How does a binder grip a site where greasy side chains from helices and strands lie beside polar and charged ones? It has to cover the first kind without leaving the second short of partners. The target here is a polyketide cyclase/dehydrase/lipid transport protein from Actinomycetes, and the binder is a nanobody. All structures are predictions, and all verdicts on binding are computed from them rather than measured.

Target: MTATGSATLLIDAPRARVREVLLDALSLPSWNSAFLSLAGPAAATLEAEYRITVRPGLKGTFAYEAMDPDLIRMVWQVPGFAEIGDWQFGAEGGRTLVRHDFTHSGPLAAMLRQAYQGVAGLRLDRLQRRLLSG

Starting nanobody: EVQLVESGGGVVQPGRSLRLSCAASGFTFDNYRDHWVRQAPGKGLEWIGNINSGGSTFYNPSLKSLVTISRDDSTNTLYLQMNSLRAEDTAIYYCARNPIAPENPFLTYWGKGTLVTVSS

Modelled complex:
Amino acid sequence: MTATGSATLLIDAPRARVREVLLDALSLPSWNSAFLSLAGPAAATLEAEYRITVRPGLKGTFAYEAMDPDLIRMVWQVPGFAEIGDWQFGAEGGRTLVRHDFTHSGPLAAMLRQAYQGVAGLRLDRLQRRLLSG
Amino acid sequence: EVQLVESGGGVVQPGRSLRLSCAASGFTFDNYRDHWVRQAPGKGLEWIGNINSGGSTFYNPSLKSLVTISRDDSTNTLYLQMNSLRAEDTAIYYCARNPIAPENPFLTYWGKGTLVTVSS
């Protein structure tokens, strides 16, 4: 069974700033609770490969699959669980409408479905706090 | 320091019932879900179901009629009752606990598992 999450938030920041935070892979653990740690190249490219830890002792991989002006796609996986996560941008003019969607797959997806309820919104709230506080 | 310890596994004949236990200790959070998960030889993990700290249960639809999950809060022990066991129920059975708080939905603590073999 594959789980899906979705949320939208109008963030008081320019699209370039929102994209900058999302493309700073090494800083993702500071605001995106999916990751305890993330290591790899400083430069975010479609060829970059990152190692992640999602809990003590559970390791996997992360990569970007898209870095378009209006879409960033992040993919990550650990044994038994994978996520495809999209960040889409609309409305400009000083604010950015951000839609975050994700899909889960793997045998642990059903186990974690309830735990992921509301997570898209929480990630957007944390992204907004990251952008506005600093 | 946190522990989940499964027990009650072993060899059992087809058609029989078996109750597994999972003793929890060392946890400091009081809002959580307790899960049972199994892994048959050569297969991936299969989620069986959960019970939250408030007592509500959810089950894998394919297993719902075969299993019952319960918990005794006075002993902090999770149970899995399995009925009419078949050879396909042979697996390592794990219990797992994750907090309901949303800070890291994948933050889950696992036991070591207990082996159930259904064999004549």

Numbering runs sequentially along each chain, without an antibody scheme. Each candidate edits the working design, the best nanobody so far.

## Candidate 1: N52D

N52 lies in CDR2, with unknown contacts because the starting nanobody cannot be placed reliably on the target. Is N52D bad news for binding?

No, good news: predicted binding rises, and D52 enters the working design. The aspartate makes no lasting target contact, so contacts do not explain the gain.

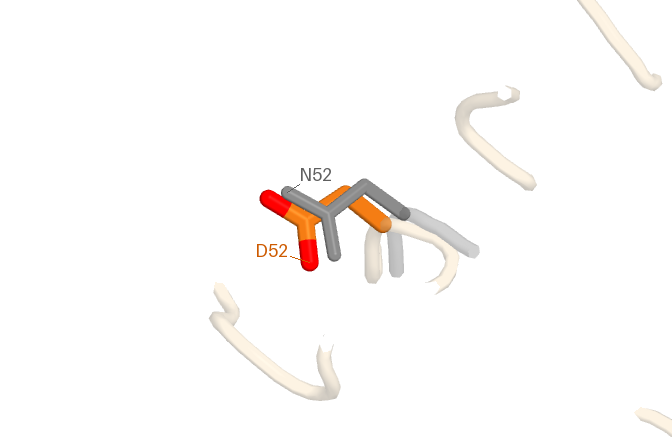
N52D, with no target residue near enough to draw; close-ups show old side chains in gray, new ones in orange and target residues in blue. Throughout, dashed lines are the polar contacts of just the one model drawn; the discussion ignores those that don't recur across predictions.

## Candidate 2: E103L

E103, in CDR3, has a backbone hydrogen bond with target S33. What happens to affinity when E103L is introduced?

Predicted affinity falls sharply, and the edit is dropped. The nanobody no longer has a reliable placement, which suggests that leucine cannot supply polar interactions needed here.

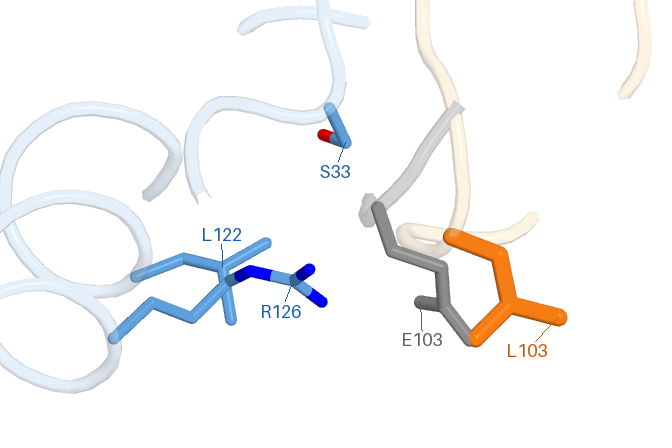
E103L beside target S33, L122 and R126.

## Candidate 3: P102A + E103D

In CDR3, P102 grazes target S33, V119 and L122, while E103 hydrogen-bonds with S33. Where does P102A + E103D belong: stronger binder, weaker binder or no change?

Weaker binder, by prediction, so neither edit stays. The binding position becomes uncertain. A looser backbone or a shorter acidic side chain could be responsible.

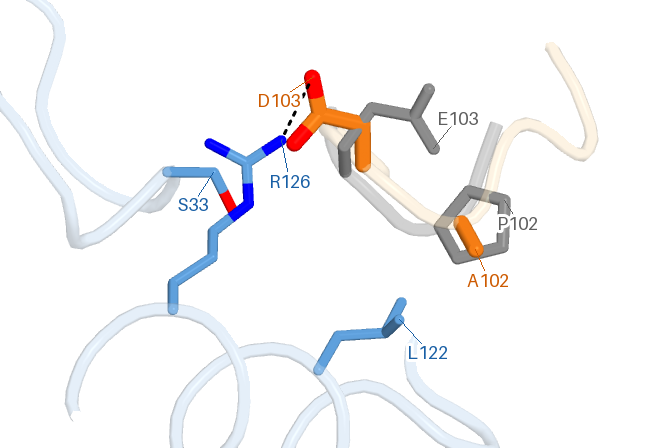
P102A + E103D with target S33, L122 and R126.

## Candidate 4: A96Y + P102Q

A96, at the base of CDR3, brushes target M111, and P102 lightly meets target S33, V119 and L122. Does A96Y + P102Q raise binding?

It doesn't; it greatly lowers predicted binding, and the working design stands. No dependable complex emerges. Tyrosine may crowd the loop's base, or losing proline may change its shape.

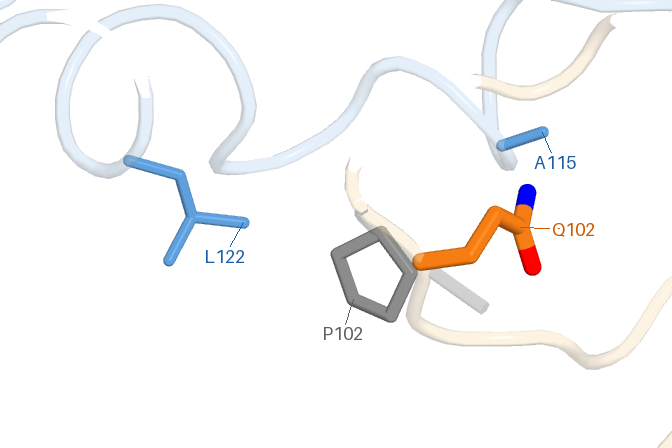
P102Q near target A115 and L122.

## Candidate 5: F106M

F106, in CDR3, rests against target V54, L58, V78, F81 and L112. True or false: the F106M variant and the working design bind about equally?

False; the variant is predicted to bind far better and becomes the working design. M106 keeps target F81 and L112 and reaches W76 and Y116. Its flexible side chain probably follows this hydrophobic pocket better than a rigid ring does.

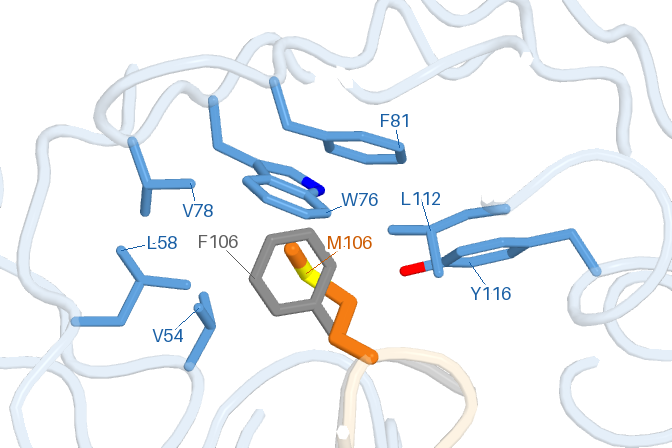
F106M among target V54, L58, W76, V78, F81, L112 and Y116.

## Candidate 6: N50H

N50, in CDR2, hydrogen-bonds to target Q114. Does N50H improve the fit at the interface?

No, modelled binding worsens greatly, so N50 stays. Histidine touches Q114 without the hydrogen bond, probably because its ring cannot put a polar atom where the small amide does.

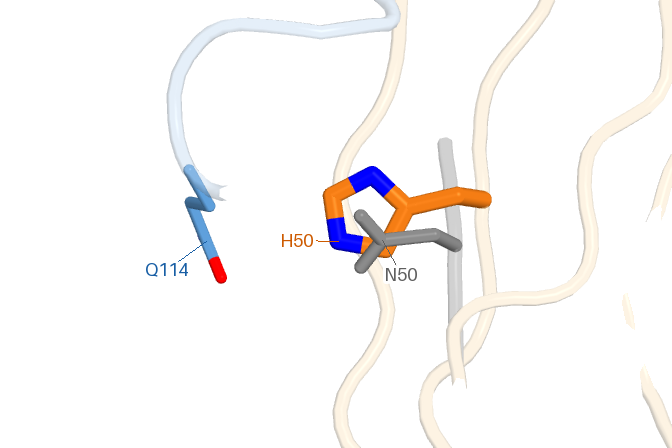
N50H beside target Q114.

## Candidate 7: A101D + T108I

In CDR3, A101 has no consistent target contact, and T108 lies against target M111. Does A101D + T108I spell trouble for binding?

No, predicted binding rises greatly, and both edits join the working design. I108 covers target M111 and L112, while D101 finds no steady partner. Elsewhere, binder E103 gains a hydrogen bond to target S33, N104 meets target R55 and M106 meets target L58, though binder L45 leaves target L108. Isoleucine plausibly suits the greasy helix better than threonine, but neither edit can be credited alone.

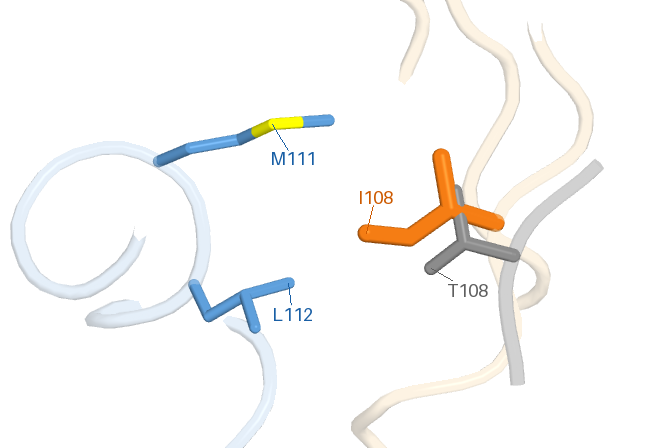
T108I with target M111 and L112.

## Candidate 8: H35D

H35, in CDR1, sits against target M111. How does affinity respond to H35D?

Computed affinity falls steeply, so H35 stays. Aspartate still touches M111, and a charge beside that nonpolar residue is probably costly. New contacts appear, including binder I100 with target Q114, but binder N50 and F58 lose their hold on Q114, and E103 loses its hydrogen bond to target S33.

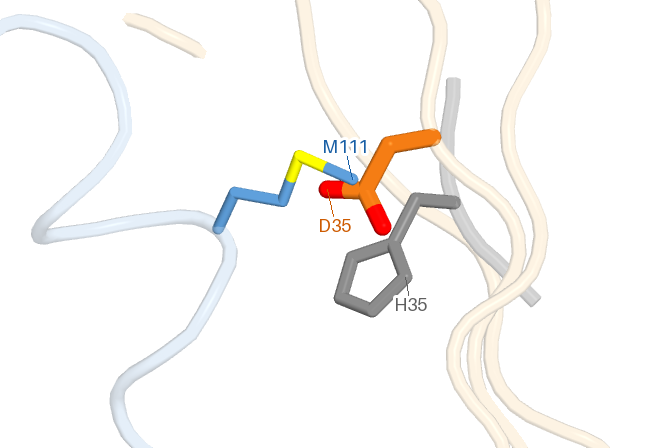
H35D beside target M111.

## Candidate 9: R33E + M106F

R33, in CDR1, leans on target Q114, and M106 occupies the target pocket of L58, W76, V78, F81, L112 and Y116. Does R33E + M106F make a stronger binder, a weaker one or no difference?

A much weaker one, in the model, and it is set aside. E33 still meets Q114, and F106 keeps the pocket contacts and adds target V54. However, the hydrogen bonds from N50 to target Q114 and from E103 to target S33 disappear. Candidate 5 casts suspicion on the ring, though the charge reversal may contribute.

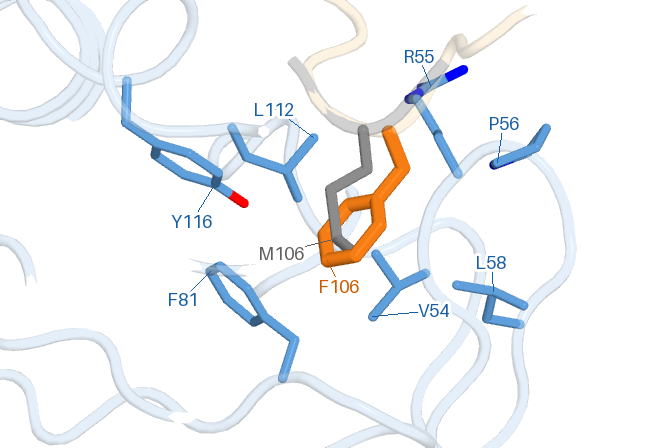
M106F among target V54, R55, P56, L58, F81, L112 and Y116.

## Candidate 10: M106F + L107N

M106 fills the pocket, and its CDR3 neighbor L107 rests on target P56. Will M106F + L107N raise binding?

It won't; predicted binding is far lower, and neither edit is kept. F106 gains target V54 and R55 but loses W76 and Y116, while N107 only skims R55. Binder E103 loses its bond to target S33. Both a stiffer pocket residue and a lost hydrophobic contact may matter.

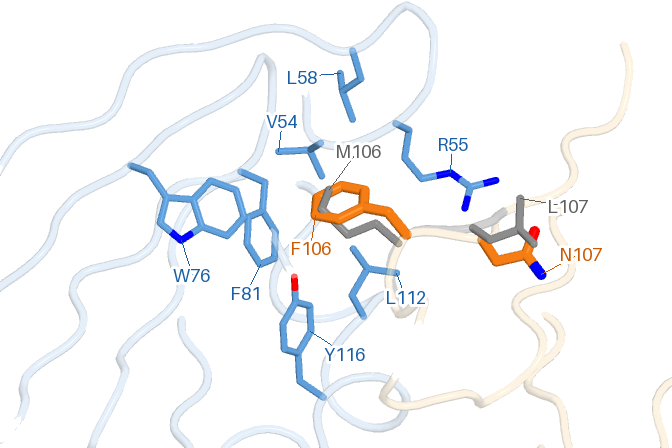
M106F + L107N with target V54, R55, L58, W76, F81, L112 and Y116.

## Candidate 11: R33T + D101Y

Binder R33 contacts target Q114, while D101 has no regular target partner. Is it true that R33T + D101Y leaves binding about the same?

It is false; the variant is expected to bind far worse and is dropped. T33 still meets Q114, and Y101 grazes target A115. Binder H35 gains a hydrogen bond to the backbone of target M111, but N50 and E103 lose theirs to target Q114 and S33. Either edit might reseat the loops.

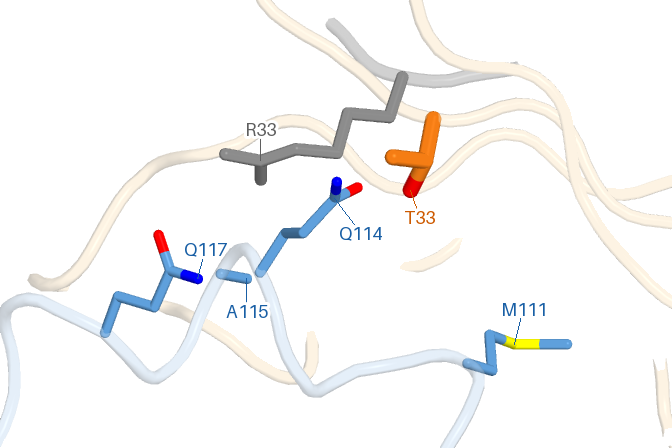
R33T near target M111, Q114, A115 and Q117.

## Candidate 12: P102F

Binder P102 makes only glancing contact with target S33, Q117, V119 and L122. Does P102F make the surfaces more complementary?

No, predicted binding is much worse, so proline stays. Phenylalanine adds only a faint touch on target A115, while E103 loses its bond to target S33 and M106 slips from target L58 and W76. Proline probably shapes CDR3, a reading that also fits candidates 3 and 4.

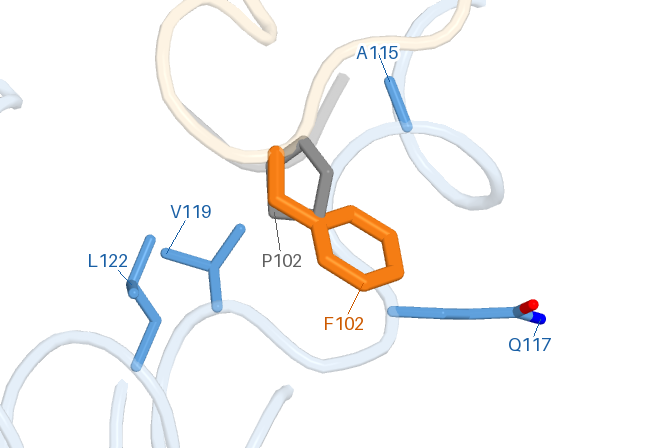
P102F near target A115, Q117, V119 and L122.

## Candidate 13: H35L + N104D

Binder H35 touches target M111, and N104, in CDR3, lies along target R55. Is H35L + N104D bad news?

Yes, predicted binding suffers badly, and the working design stands. L35 retains M111, and D104 forms a salt bridge with R55. Binder R33 gains a hydrogen bond to target Q114, but N50 loses its own, as does E103 with target S33. The losses apparently outweigh the new charge pair, and either edit could cause them.

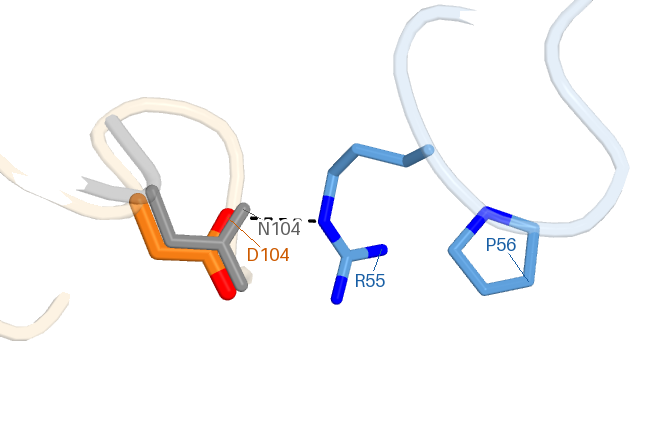
N104D beside target R55 and P56.

## Candidate 14: L107G

Binder L107 covers target P56. What becomes of affinity with L107G?

Predicted affinity falls, so leucine stays. Glycine merely brushes target R55, and although N104 gains a hydrogen bond there, E103 loses its bond to target S33. As with asparagine at this position, uncovering P56 is a likely cost.

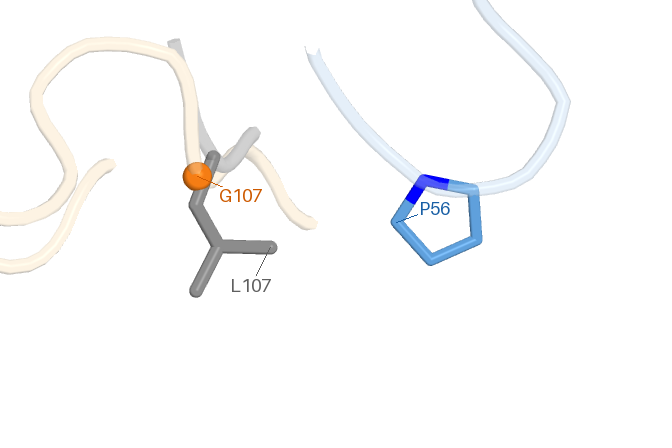
L107G beside target P56.

## Candidate 15: P105I

P105, in CDR3, nestles against target A115 and Y116. Which bin takes P105I: stronger, weaker or unchanged?

Weaker, as computed, so it is not kept. Isoleucine has the same partners, but E103 loses its hold on target S33 and L122, and N104 leaves target R55. Proline's constrained backbone may position these neighbors.

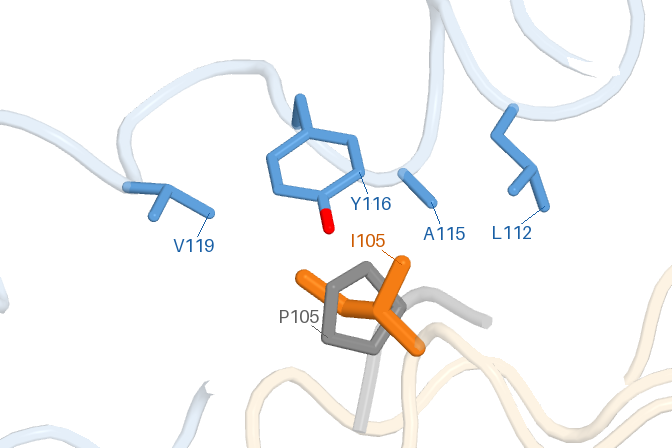
P105I with target L112, A115, Y116 and V119.

## Candidate 16: N104F + P105V

Binder N104 meets target R55, and P105 meets target A115 and Y116. Does N104F + P105V strengthen binding?

It doesn't; modelled binding drops, and both edits are discarded. The new residues keep those partners, and E103 gains a backbone hydrogen bond with R55. Yet E103 leaves target L122, and M106 leaves target W76 and Y116. Losing proline may again distort the loop, though phenylalanine could contribute.

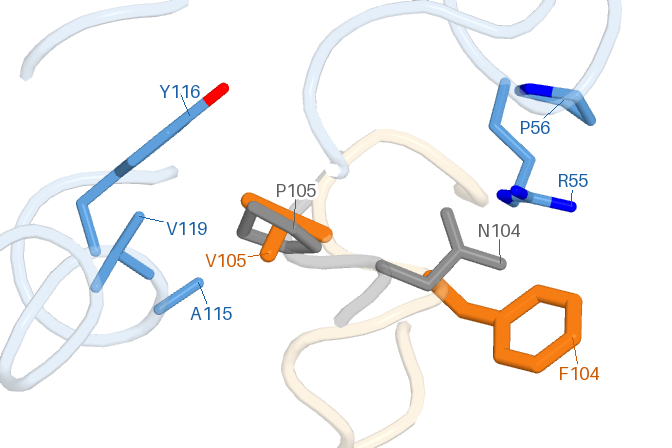
N104F + P105V with target R55, P56, A115, Y116 and V119.

## What this target wants

The best design is candidate 7, which carries N52D + A101D + F106M + T108I and is predicted to bind far better than the start, with a confidently modelled interface.

Final nanobody: EVQLVESGGGVVQPGRSLRLSCAASGFTFDNYRDHWVRQAPGKGLEWIGNIDSGGSTFYNPSLKSLVTISRDDSTNTLYLQMNSLRAEDTAIYYCARNPIDPENPMLIYWGKGTLVTVSS

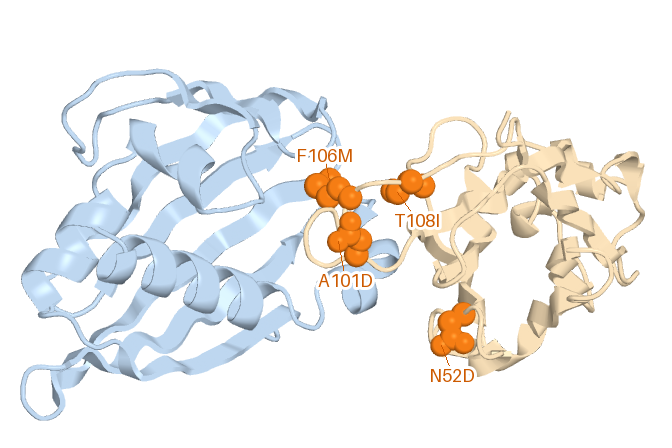
The final complex, with the target pale blue, the binder pale orange and side chains that differ from the start as orange spheres.

The predictions favor a hydrophobic center built on CDR3. Flexible M106 fills the target pocket around W76, F81 and Y116, L107 covers target P56, and I108 lies on target M111 and L112. Binder H35 and the framework residues W47 and W110 also gather around target M111.

Around that center, they favor precisely placed polar groups. The small amide of N50 hydrogen-bonds to target Q114, which binder R33 and F58 also contact. The glutamate at 103 hydrogen-bonds to target S33 and forms a salt bridge with target R126, while N104 rests on target R55. Prolines at 102 and 105 probably hold the loop in shape, and aspartate is preferred to asparagine at 52 for reasons the contacts leave open.

The predictions argue against phenylalanine at binder position 106, aspartate at 35, histidine at 50, leucine at 103, glycine at 107 and replacing either proline. Judge each new contact alongside what is lost elsewhere, since many of the poorer candidates keep their local partners while giving up the hydrogen bond to target S33 or Q114.